Side-chain swaps in a nanobody modelled against an EthD family reductase

The target was an EthD family reductase from Comamonadaceae.

Target sequence: MIKLSVLYPNVPGGRFDLDYYRRHHLALLKARLGDACKGYVVCAGVSGLERDSAAPYVATCELLFDSREAFEQAFLPHGPAFRADHPNYTDIAPVRMVSEVVG

Starting nanobody, numbered sequentially along its chain: QVQLQESGGGLVQAGGSLRLSCAASGSISSNYYMGWYRQAPGKQRELVAVIGSNGANYADSVKGRFTISRDNAKNTVYLQMDSLRPEDTAVYYCNARHRLRPSEDYWGQGTQVTVSS

All structures here were modelled, and every effect on binding should be read as a prediction drawn from them, not as a measurement.

1. The first round swapped P102A, S103H and D105E in the binder's CDR3. P102 had rested against the target's R15, F16 and D17, while S103 and D105 had no lasting contact. Predicted binding was greatly improved, and this variant became the current lead. A102 formed a backbone hydrogen bond with target F16, H103 hydrogen-bonded to D17 and lay against D19, and E105 grazed R15. Unlike proline, alanine has a backbone NH to donate, which may have helped the two loops pair, although no swap was tested alone.

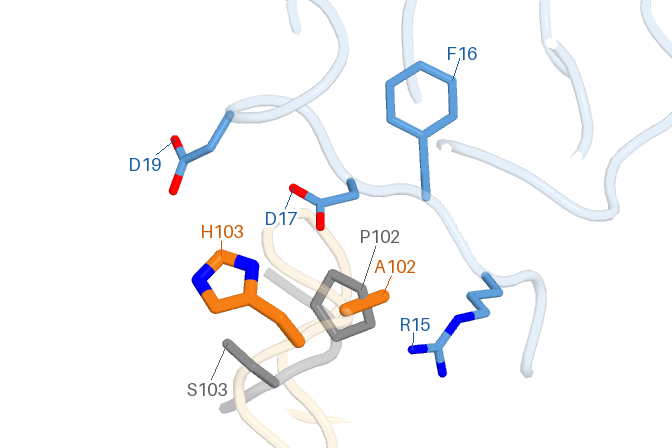
P102A and S103H beside target R15, F16, D17 and D19, with old side chains gray, new ones orange and target residues blue. These views use one predicted model apiece and draw its polar contacts as dashes; some don't hold up in repeat predictions, and the text doesn't count them.

2. Y33N in CDR1 came with R97W and L100F in CDR3. Y33 had hydrogen-bonded to the target backbone at V11 and G13, R97 to that of G13 and G14, and L100 to that of L18, while also touching A44. The variant ranked far lower. N33 still bonded to the target loop but no longer covered P12, W97 made no hydrogen bonds, and the bond between binder A102 and target F16 disappeared. F100 gained contact with target F16 and V58, but that packing apparently could not offset the losses.

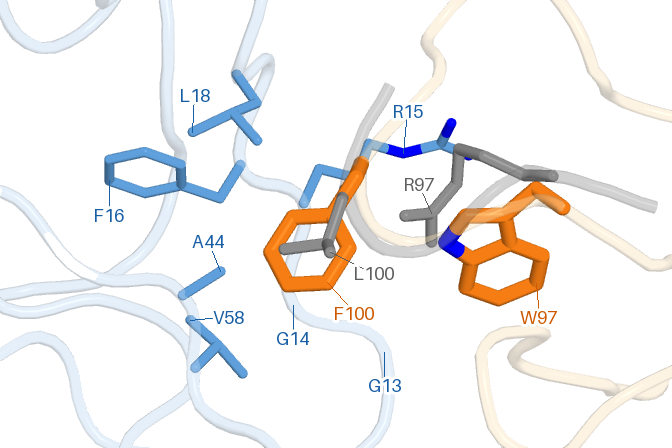
L100F and R97W near target G13, G14, R15, F16, L18 and V58.

3. The next swaps were R97I and R101A. Besides its bonds to target G13 and G14, R97 had lain against R15, and R101 against D19. The predicted effect was strongly negative, and no reliable binding geometry emerged. Isoleucine cannot hydrogen-bond through its side chain, and alanine removed a positive charge beside an aspartate, so either could have contributed.

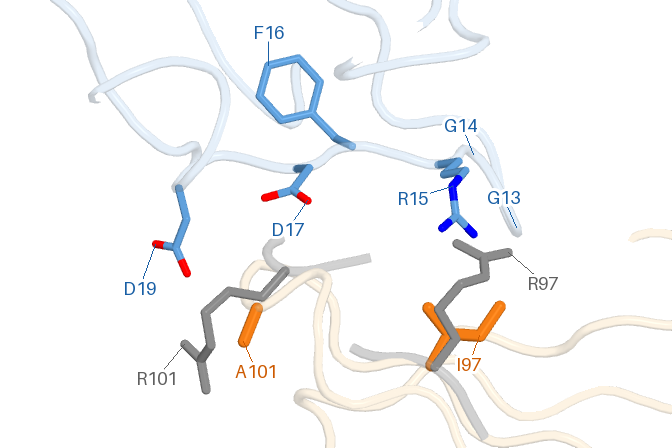
R97I and R101A overlaid on the earlier pose, near target G13, G14, R15 and D19.

4. R97Q and R101Y replaced the same arginines, one bonded to the target's glycines and the other beside its D19, with neutral polar residues. The pair was computed to be highly unfavorable, leaving the nanobody's placement uncertain. Both new side chains can donate hydrogen bonds, so polarity alone seemed insufficient.

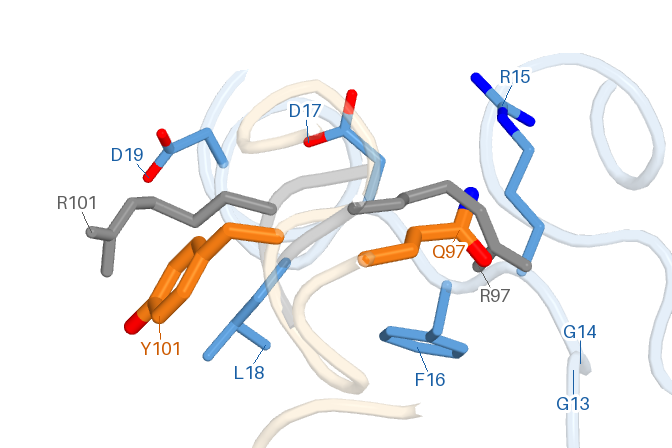
R97Q and R101Y near target G13, G14, R15 and D19.

5. R97K kept the positive charge facing target G13 and G14, while R101Q removed the one beside D19. Predicted binding was again much reduced, with no trustworthy model of the complex. Arginine's flat guanidinium group can bridge neighbouring carbonyls in a way lysine cannot easily copy. However, all three of these rounds also changed R101, which might equally explain them.

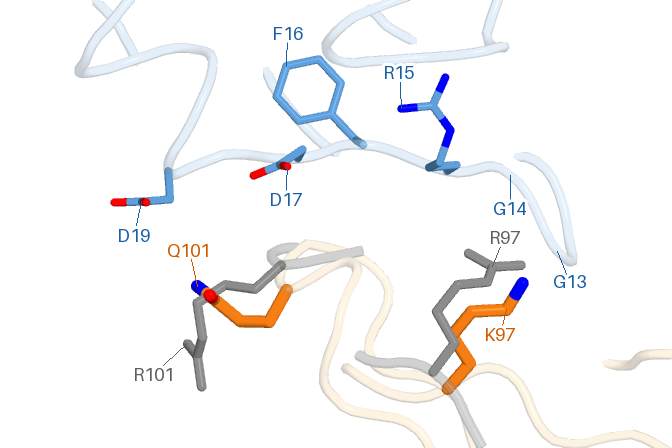
R97K and R101Q near target G13, G14, R15 and D19.

6. A102L and H103S altered the residues that had paired with target F16 and hydrogen-bonded to D17, respectively. This design ranked far below the current lead and found no dependable position on the target. Leucine may have crowded the closely paired backbones, and serine was probably too short to replace histidine.

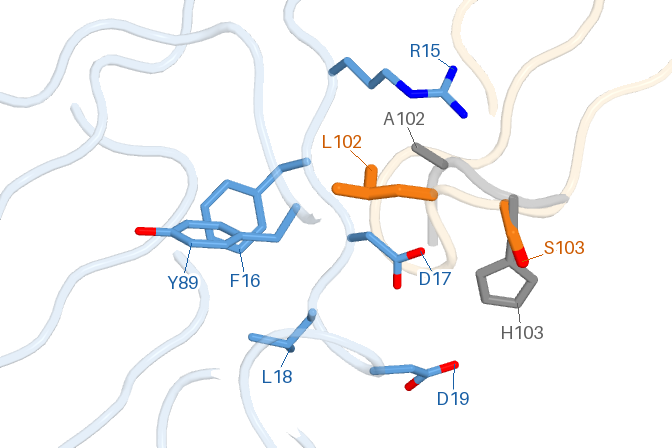
A102L and H103S overlaid on the earlier pose, near target R15, F16, D17 and D19.

7. H103S was then combined with A102S, at the same contacts with target R15, F16, D17 and D19. These swaps were predicted to diminish binding, though less severely. S102 only brushed the target and lost the backbone bond to F16, while S103 made no stable contact. Since only position 102 differed from round 6, serine appeared better tolerated there than the bulkier leucine.

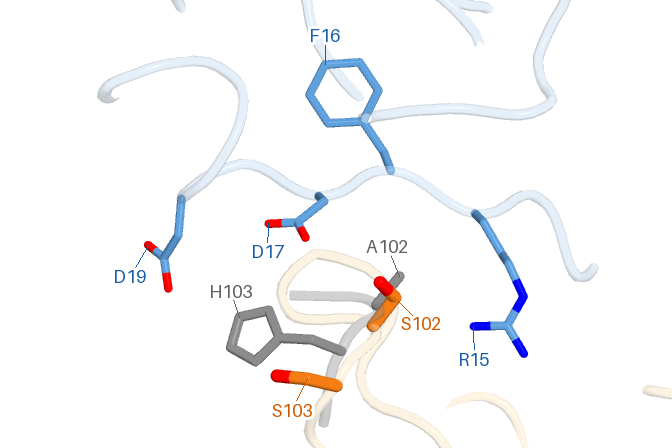
A102S and H103S beside target R15, F16, D17 and D19.

8. N54I and A56G in CDR2 accompanied R101M. N54 had hydrogen-bonded to the side chain and backbone of target N10, A56 had grazed P12, and R101 had touched D19. The computed effect was very unfavorable, and the complex could not be modelled with confidence. Two nonpolar replacements removed hydrogen-bonding groups and a charge, a plausible cost on this polar surface.

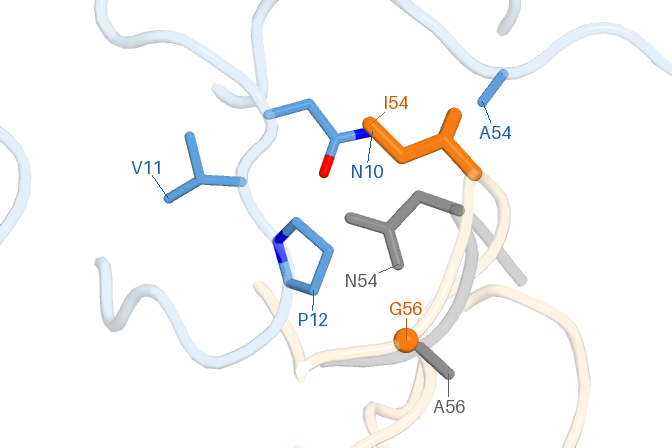
N54I and A56G near target N10, V11, P12 and A54.

9. This round made Y33D, A56H and N57S. Y33 had covered target P12 and G13 and bonded to the loop's backbone, whereas A56 and N57 had only skimmed P12. Predicted binding was reduced. D33 kept a bond to G13 but lost the V11 bond and the ring's packing, and H56 and S57 remained marginal. Binder S53 gained a bond to target N10 as N54 lost one, suggesting a rearrangement that did not compensate.

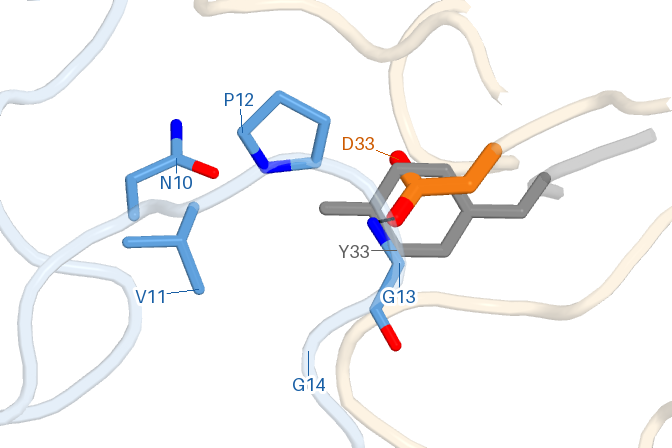
Y33D beside target N10, V11, P12, G13 and G14.

10. Y33F, N57F and A102L changed the tyrosine bonded to target V11 and G13, a light contact with P12, and the alanine paired with F16. The variant ranked much lower, with no convincing bound arrangement. Phenylalanine lacks tyrosine's hydroxyl, but leucine at 102 had also featured in round 6, so the hydroxyl's importance remained unresolved.

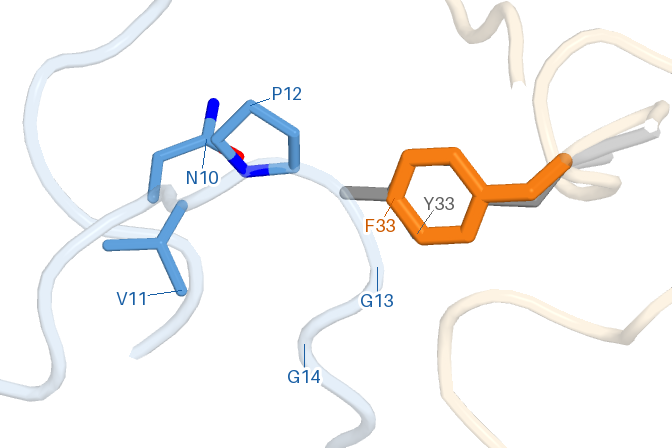
Y33F beside target N10, V11, P12, G13 and G14.

11. Y33T was joined by R99V and L100E. Y33 had lain over target P12 and G13, R99 had hydrogen-bonded to the G45 backbone, and L100 had touched A44. Together they were predicted to diminish binding sharply, and the docking became uncertain. Two long hydrogen-bonding side chains were shortened and a charge was introduced at a nonpolar contact, any of which might have been responsible.

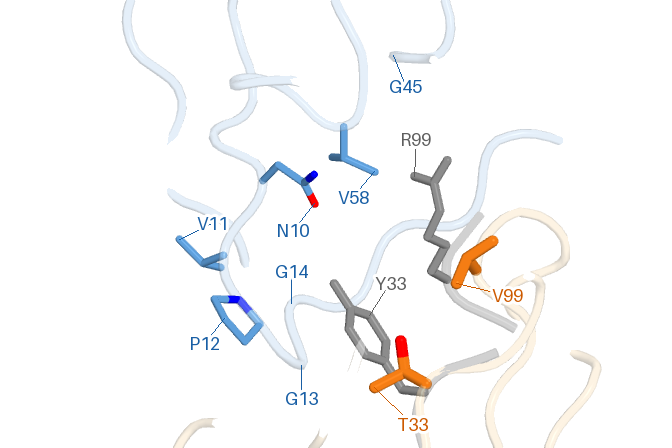
Y33T and R99V overlaid on the earlier pose, near target V11, P12, G13, G45 and V58.

12. Y32D changed a CDR1 residue with no persistent target contact, and N57A changed one that had only grazed target P12. The predicted effect was positive, and both swaps were carried forward in the current lead. A57 now settled against P12, plausibly because a methyl group suits proline's nonpolar ring. D32 remained out of contact, so the contacts did not explain any part it played. Binder E104 came near the like-charged target D19, evidently a tolerable repulsion.

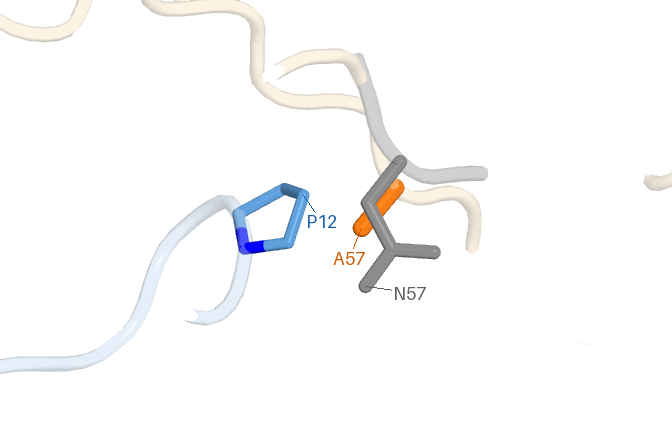
N57A beside target P12.

13. A57N, A102S and E105D came next. In the current lead, A57 had touched target P12, A102 had paired with F16, and E105 had formed a salt bridge with R15. Predicted binding was greatly reduced, without a credible model of the interface. The shorter aspartate may have fallen short of R15, and serine at 102 had already accompanied loss of the backbone bond in round 7.

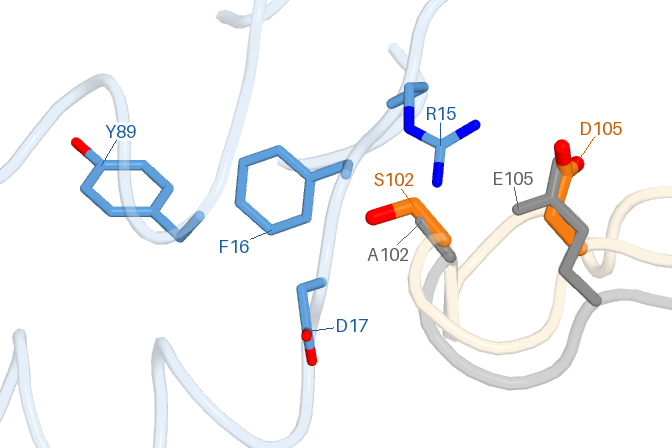
A102S and E105D near target R15, F16, D17 and Y89.

14. G55W replaced a CDR2 glycine at the edge of target P12, and A102G trimmed the alanine lying on R15. The combination was computed to be strongly unfavorable, and no pose could be trusted. Tryptophan may have fitted the CDR2 turn poorly, while glycine at 102 removed a packing methyl and could have loosened CDR3.

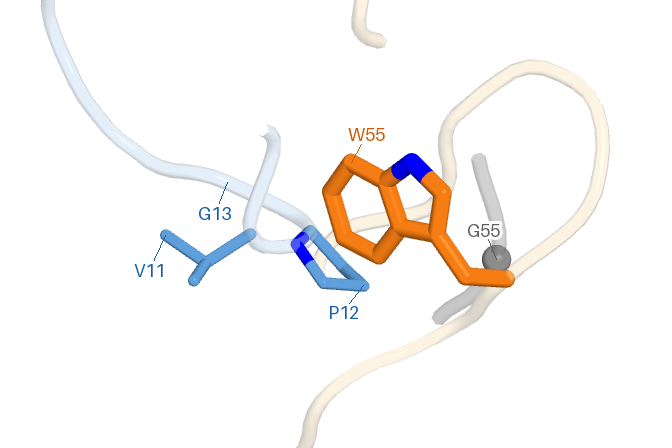
G55W overlaid on the earlier pose, near target V11, P12 and G13.

15. D32Y, at a position away from the target, was combined with A102S and E105D, at the contacts with target F16 and R15. The design ranked far lower and had no well-defined placement. Its resemblance to round 13, despite keeping A57, pointed toward the shared CDR3 swaps without separating them.

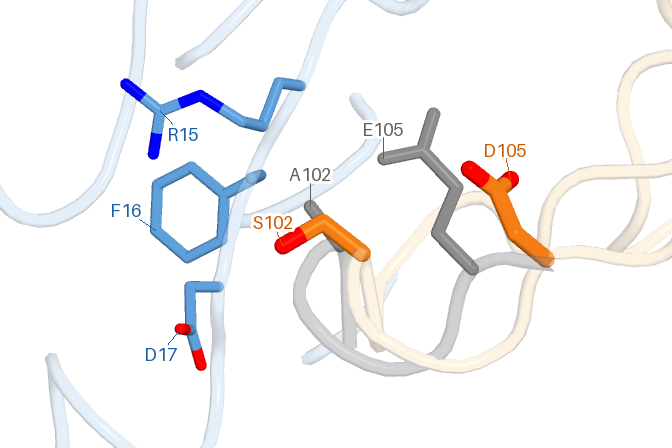
A102S and E105D near target R15, F16 and D17.

16. A56G removed a methyl that had skimmed target P12, and L100F enlarged the residue that had touched A44 and paired with L18. The predicted effect was markedly negative, and the binding mode was left unresolved. Both swaps had appeared in earlier low-ranking variants, so extra bulk in CDR3 and extra flexibility in CDR2 remained equally possible causes.

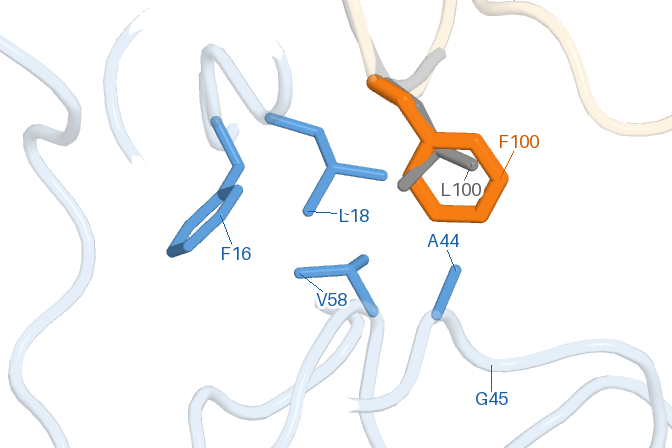
L100F near target F16, L18, A44, G45 and V58.

The best design overall came from round 12 and carried Y32D, N57A, P102A, S103H and D105E. It ranked far above the starting nanobody, with a confidently predicted interface.

Final sequence: QVQLQESGGGLVQAGGSLRLSCAASGSISSNDYMGWYRQAPGKQRELVAVIGSNGAAYADSVKGRFTISRDNAKNTVYLQMDSLRPEDTAVYYCNARHRLRAHEEYWGQGTQVTVSS

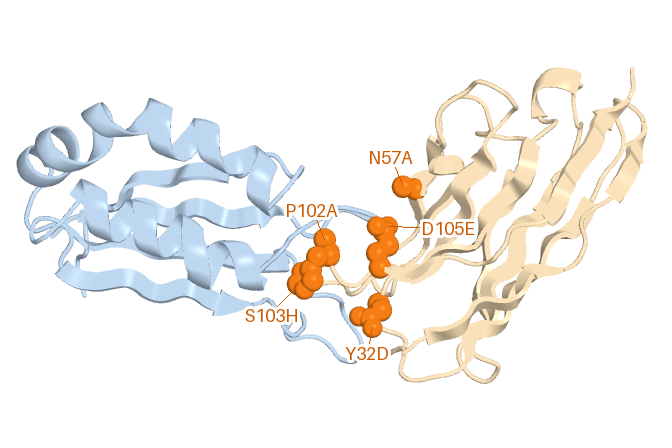
The final complex, with the target pale blue, the binder pale orange and side chains that differ from the start as orange spheres.

The predictions favored a binder that followed the target's N10 to D19 stretch and hydrogen-bonded to its exposed backbone. At one end, this meant binder N54 as a polar partner for target N10, Y33 as a hydrogen-bonding ring over P12 and G13, and a small nonpolar A57 against P12. In CDR3, it meant arginines at 97 and 99 to reach the target's glycine backbones, and L100 and A102 to pair with the backbones of L18 and F16. Binder H103, R101 and E105 supplied polar or charged partners for target D17, D19 and R15, respectively.

The models argued against exchanging the CDR3 arginines, shortening H103 or E105, replacing Y33 or N54, putting phenylalanine or glutamate at 100, or departing from alanine at 102. Because every round combined swaps, these preferences were firmer as a pattern than for any single residue.